# A minibinder for a *Phaeosphaeria nodorum* phosphodiesterase

The target is the 2',3'-cyclic-nucleotide 3'-phosphodiesterase of *Phaeosphaeria nodorum*.

Target sequence: MPGSSLWLLPPKSHRLNSILPTLIDQTSSHFGSAHRFLPHVTITSEISPSTHSPNPQAWLDSLEISSGDKIEVMFEKLASEDVFFRKLYIKCHKTEGLKKLAVLCRREVEGFGEEREAAKWATESYNPHLSLLYHDCPSIDASGLAEIEKLAQSTGVNLNGQSDLGGWSGGRLVLVPTDKSIDQWSPIAEREL

Starting binder sequence: MTLEEAKAFIATLTVEQILEKLEELYQKQFRLNSKYERSGDPEFKRQMEAISKGLRRLREEYERQKAAEAAAAR

None of these binders has been made or assayed, so every structure and outcome is a prediction.

## Arg38 to Lys, Lys45 to Ser, Glu49 to Tyr and Arg56 to Gln

With these four mutations, the binder is predicted to bind far worse than the starting design, which remains the incumbent. Originally, Arg38 on the binder's second helix and Lys45 and Arg56 on its third form salt bridges with target Glu46, Glu81 and Asp82, respectively. Removing two positive charges opposite acidic residues may be costly, but the variant cannot be placed reliably and no single mutation can be blamed.

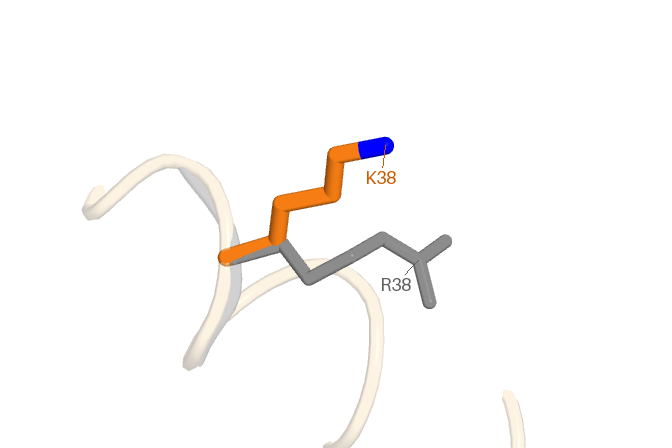
Arg38 to Lys, with the old binder overlaid on the new pose, the old side chain gray and the new orange; target residues, blue elsewhere, are too distant to appear. Only one of the repeated predictions is pictured each time, with dashes for its possible hydrogen bonds; the discussion ignores those that don't recur across predictions.

## Arg38 to Met

The modelled interface improves with Arg38 to Met, and this variant becomes the incumbent. Methionine gives up the salt bridge but still lies against target Glu46, Val109 and Phe112, while its backbone keeps hydrogen bonds to target Arg106 and Trp121. In this sequence background, a flexible nonpolar chain appears sufficient to occupy the partly hydrophobic site.

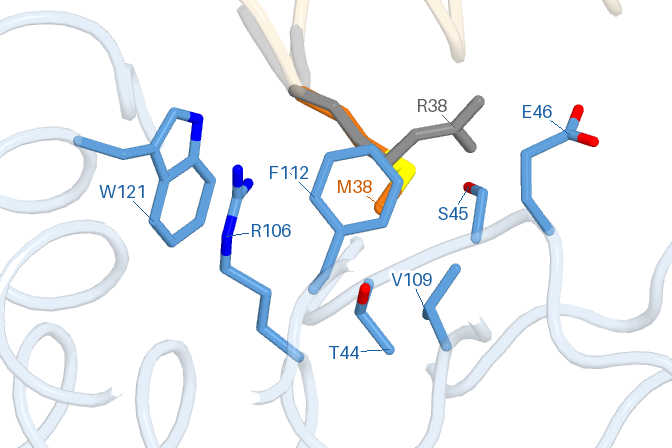
Arg38 to Met among target Glu46, Arg106, Val109, Phe112 and Trp121.

## Tyr26 to His, Ser34 to Ala, Glu49 to Lys and Glu63 to Asp

This set is predicted to boost binding, and all four mutations are carried forward. Binder His26, like the tyrosine, rests on target Phe84 and hydrogen-bonds to Asp136. Binder Ala34 touches target Glu46 as the serine does, and positions 49 and 63 make no lasting target contact before or after. These contacts neither explain the gain nor single out its source.

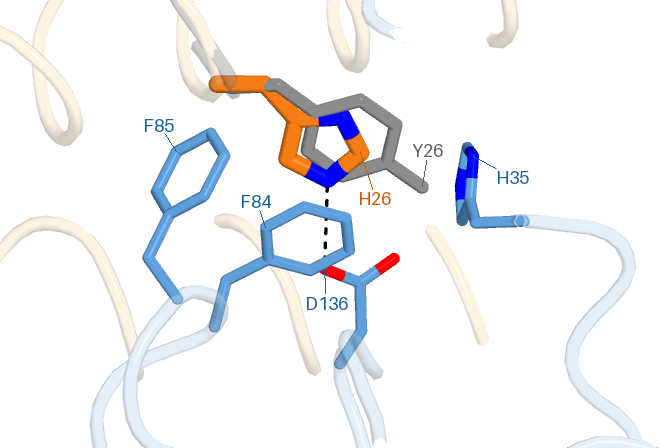
Tyr26 to His near target His35, Phe84, Phe85 and Asp136.

## Phe30 to Met

Phe30 to Met comes out behind in the prediction and is dropped. The phenylalanine, on the second helix, nestles against target Phe85, Thr178 and Trp185. Methionine reaches the same residues plus target Met1, but may match the two aromatic neighbors less well than a rigid ring. Elsewhere, binder Glu23 loses its hydrogen bond to target Ser181, and binder Arg31 its salt bridge to target Glu46.

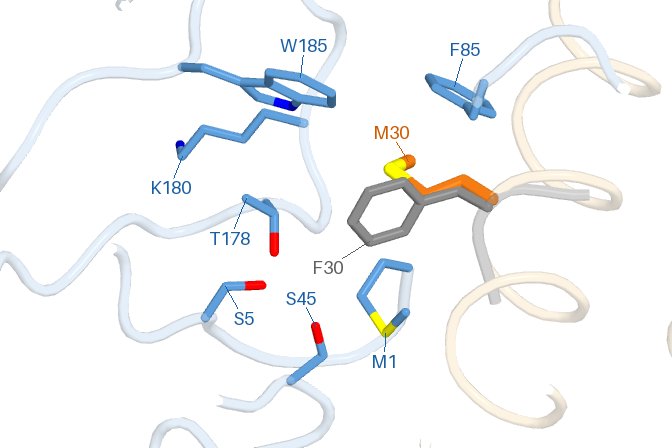
Phe30 to Met with target Met1, Phe85, Thr178 and Trp185.

## Asn33 to Gln

Predicted binding is essentially unchanged by Asn33 to Gln, so the incumbent keeps asparagine. Either amide leans from the second helix onto target Arg86, suggesting that there is room for an extra methylene group but little to gain from it.

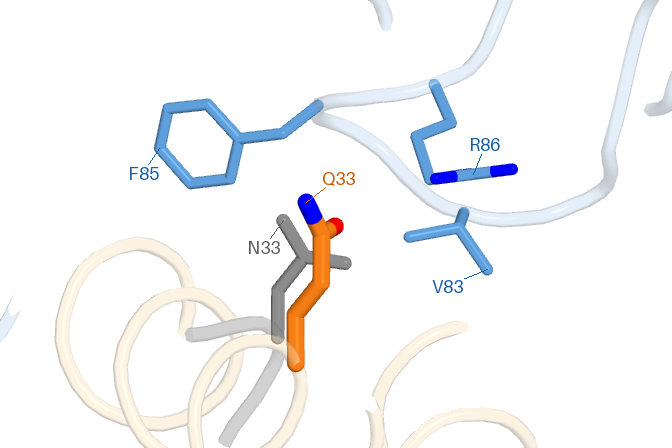
Asn33 to Gln beside target Val83, Phe85 and Arg86.

## Asn33 to Tyr

Asn33 to Tyr is predicted to diminish binding and is not retained. The ring keeps contact with target Arg86, adds Phe85 and hydrogen-bonds to His129. However, binder Arg31 loses its salt bridge to target Glu46, and binder Met38 loses contact with that same glutamate. The bulky side chain may win its new contacts at its neighbors' expense.

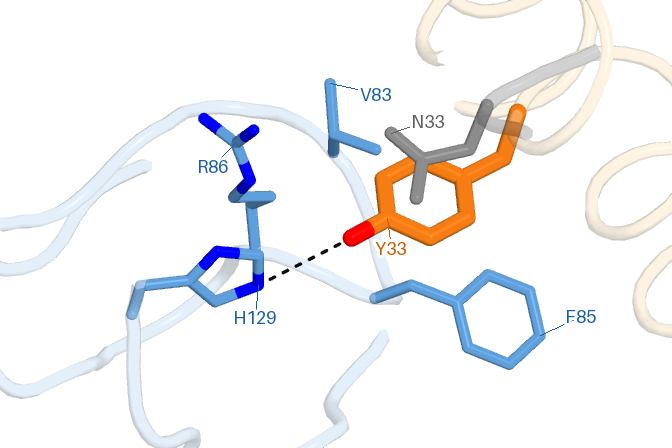
Asn33 to Tyr with target Val83, Phe85, Arg86 and His129.

## Leu22 to Tyr, Arg31 to Trp, Met38 to Phe and Arg56 to Phe

The modelled interface deteriorates sharply with these four aromatic replacements, and the incumbent stands. Each ring finds a partner: binder Tyr22 and Phe56 reach target Asp136, Trp31 touches target Met1, and Phe38 occupies the methionine's site. Yet the arginines' salt bridges to target Glu46 and Asp82 disappear, as do hydrogen bonds from binder His26 and Gln29. Added aromatic surface seems a poor exchange for these polar pairings, although the individual effects cannot be separated.

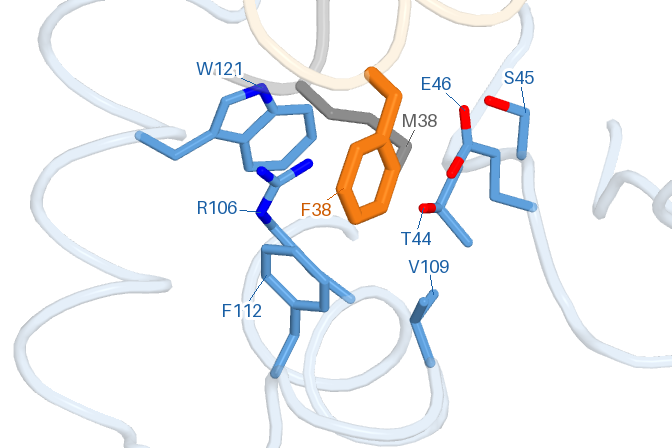
Met38 to Phe among target Glu46, Arg106, Val109, Phe112 and Trp121.

## Phe30 to Leu

The Phe30 to Leu variant is predicted to bind worse, so phenylalanine stays. Leucine still meets target Phe85, Thr178 and Trp185, but binder His26 and Gln29 lose their hydrogen bonds to the target. Taken with the methionine result, this suggests that hydrophobicity alone is insufficient, and that the flat ring helps seat the helix for its other contacts.

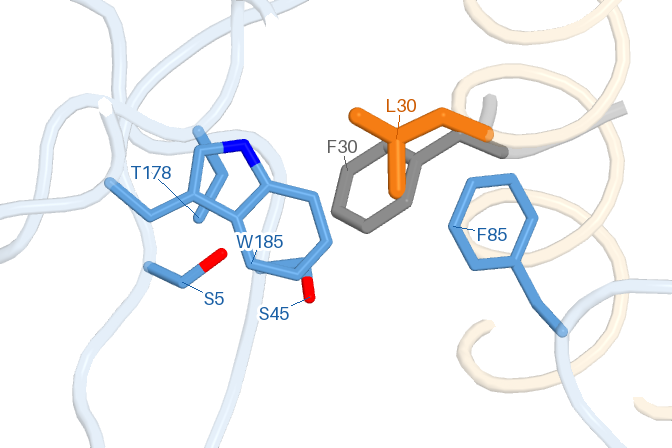
Phe30 to Leu facing target Phe85, Thr178 and Trp185.

## Arg31 to Trp, Met38 to Tyr, Ser52 to Asn and Arg59 to Asn

This combination comes out far behind in the prediction and is discarded. The binder shifts on the target, with Tyr38 meeting target Glu124 instead of the Val109 and Phe112 patch, and Trp31 only grazing target Glu46. The new asparagines hydrogen-bond to target Asp82 and Asp136, but binder Phe30 leaves target Phe85 and Thr178. The new bonds apparently cannot compensate for unseating the second helix.

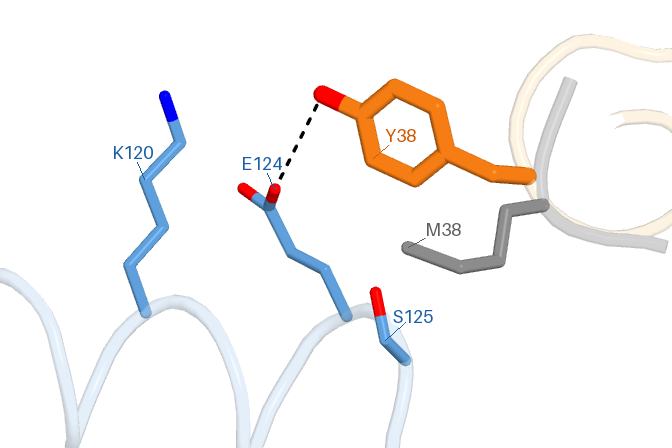
Met38 to Tyr near target Lys120, Glu124 and Ser125, with the old binder overlaid on the new pose.

## His26 to Arg, Phe30 to Ile, Asn33 to Phe and Met38 to Arg

Together, these second-helix mutations are predicted to diminish binding greatly, leaving the incumbent in place. The binder moves, and its Arg26 and Arg38 form salt bridges with target Asp136 and Glu46. Meanwhile, position 26 no longer rests on target Phe84, and position 30 loses target Thr178 and Trp185. The lost ring contacts may outweigh the new charge pairs, but the result does not judge any mutation individually.

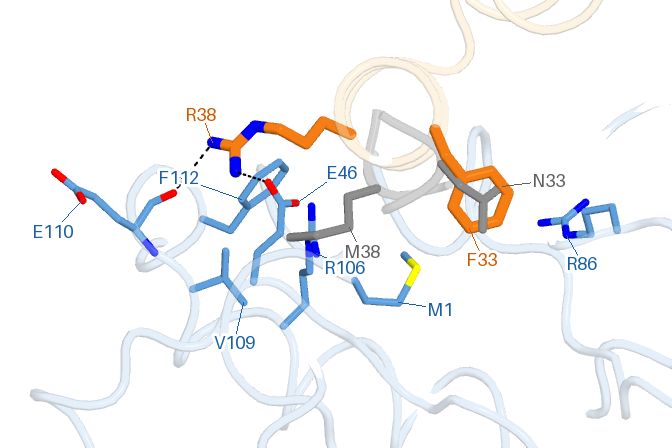
Met38 to Arg and Asn33 to Phe with target Met1, Glu46, Arg86, Arg106, Glu110 and Phe112.

## Arg31 to Met

With Arg31 to Met, the modelled interface deteriorates, and arginine is kept. From the second helix, it lies along target Met1 and Pro2, hydrogen-bonds to the Met1 backbone and pairs with the charge of Glu46. Methionine only brushes target Met1 and Glu46, which suggests that the charged guanidinium tip holds the long side chain in place.

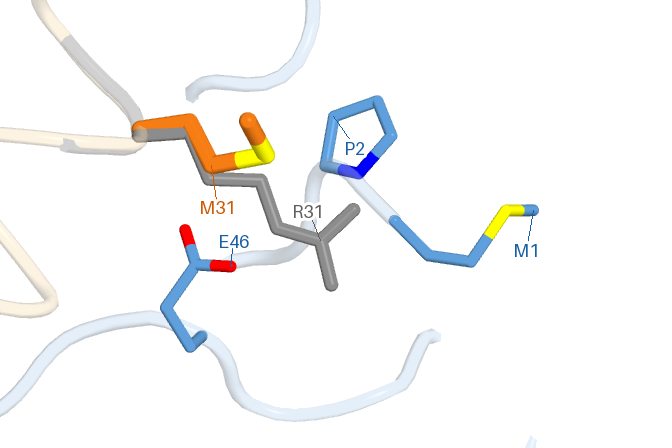
Arg31 to Met beside target Met1, Pro2 and Glu46.

## Gln29 to Phe

The single mutation Gln29 to Phe is predicted to make binding far worse and is rejected. The glutamine, on the second helix, touches target Val83 and hydrogen-bonds to the backbone of Phe84. The variant yields no dependable bound arrangement. A phenyl ring cannot make that hydrogen bond and may also be too bulky to sit so close to the target loop.

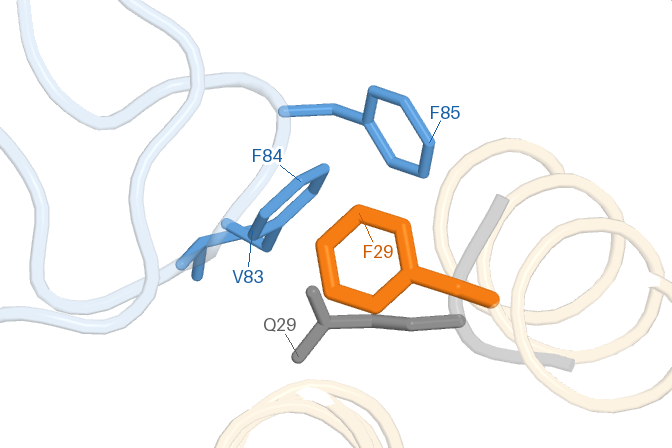
Gln29 to Phe with target Val83, Phe84 and Phe85.

## Phe30 to Arg, Glu37 to Gln, Gly40 to Thr and Arg56 to Lys

This variant falls far behind the incumbent in the prediction and is set aside. Its position on the target is too uncertain to assign new contacts. Plausible liabilities include a charge replacing the ring that faces target Phe85 and Trp185, and the neutralizing of binder Glu37, which forms a salt bridge with target Arg86 in the incumbent.

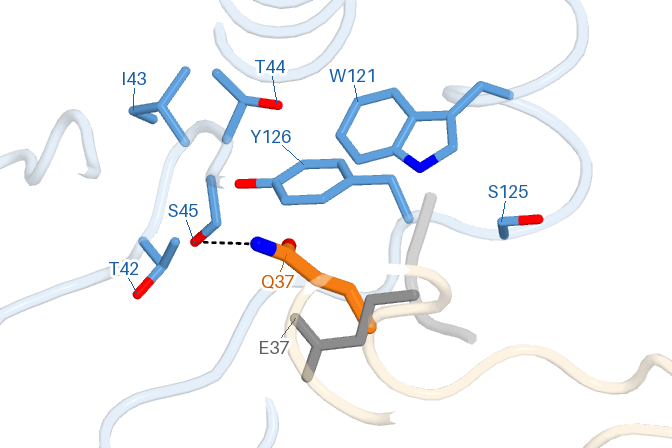
Glu37 to Gln near target Thr44, Ser45, Trp121, Ser125 and Tyr126.

## His26 to Lys, Arg31 to Met, Asn33 to Trp and Arg59 to Tyr

A binder with these four mutations is predicted to bind much worse, and none is adopted. No trustworthy placement emerges, so only the old contacts offer clues. The variant removes the ring resting on target Phe84 and the charge paired with target Glu46, and it puts a large aromatic at binder position 33, where tyrosine alone is unfavorable.

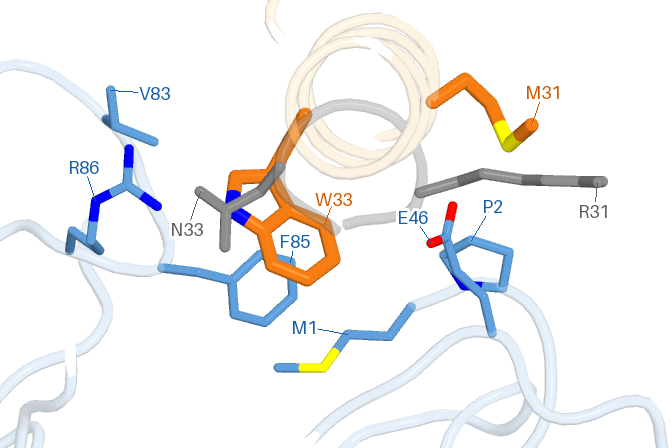
Asn33 to Trp and Arg31 to Met with target Met1, Pro2, Glu46, Val83, Phe85 and Arg86.

## Met38 to Arg

On its own, Met38 to Arg is predicted to boost binding, making this variant the incumbent. Arginine keeps contact with target Glu46 and Phe112, restores the Glu46 salt bridge and hydrogen-bonds to the backbone of Glu110. It does so despite the nearby positive charge of target Arg106 and the loss of backbone hydrogen bonds to Arg106 and Trp121.

This reverses the earlier preference for methionine. Four other binder residues have changed in between, and the arginine now sits differently, with a bond to target Glu110 that the starting design lacks. The preferred side chain therefore seems to depend on its surroundings.

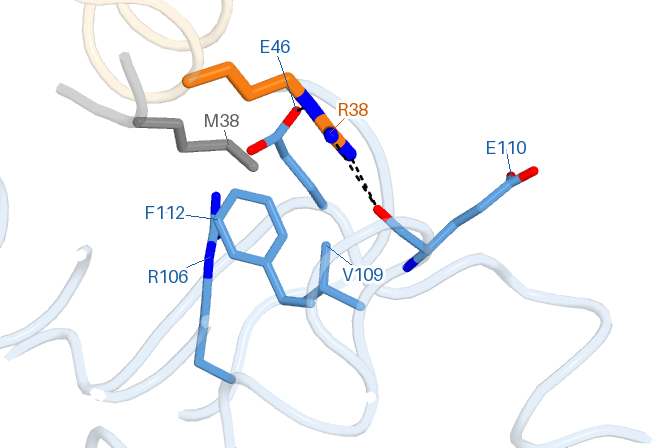
Met38 to Arg among target Glu46, Arg106, Val109, Glu110 and Phe112, with the old binder overlaid on the new pose.

## The resulting design

This last variant is the best overall and is predicted to bind far better than the starting design. With position 38 back to arginine, its net mutations are Tyr26 to His, Ser34 to Ala, Glu49 to Lys and Glu63 to Asp.

Final binder sequence: MTLEEAKAFIATLTVEQILEKLEELHQKQFRLNAKYERSGDPEFKRQMKAISKGLRRLREEYDRQKAAEAAAAR

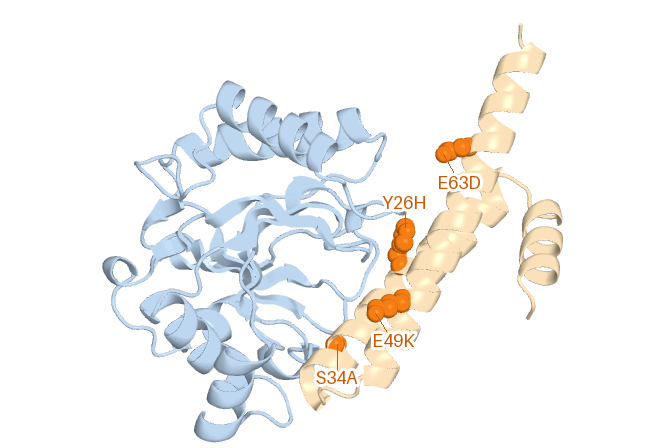
The final complex, with the target pale blue, the binder pale orange and side chains that differ from the start as orange spheres.

## What the target wants from a binder

The predictions favor a second helix that combines aromatic packing with well-placed polar groups. Single mutations support Gln29 for bonding to the target's Phe84 backbone and Phe30 for its ring against target Phe85 and Trp185. They also favor a modest amide at binder position 33 and arginine at 31, both tested alongside Met38. Position 38 suits a long, flexible chain near target Glu46 and Phe112, with arginine preferred in the final background. Binder His26 and Ala34 are supported only as part of a group.

On the third helix, Met48, Ser52, Leu55, Arg56 and Arg59 meet the target loops around Asp82 and Asp136. The arginines complement those acids, though none of these positions is tested alone.

The predictions disfavor replacing binder Phe30 with methionine or leucine, putting aromatic bulk at 29 or 33, and combinations that sacrifice several salt bridges. An added contact appears to be worth little if it dislodges those already in place.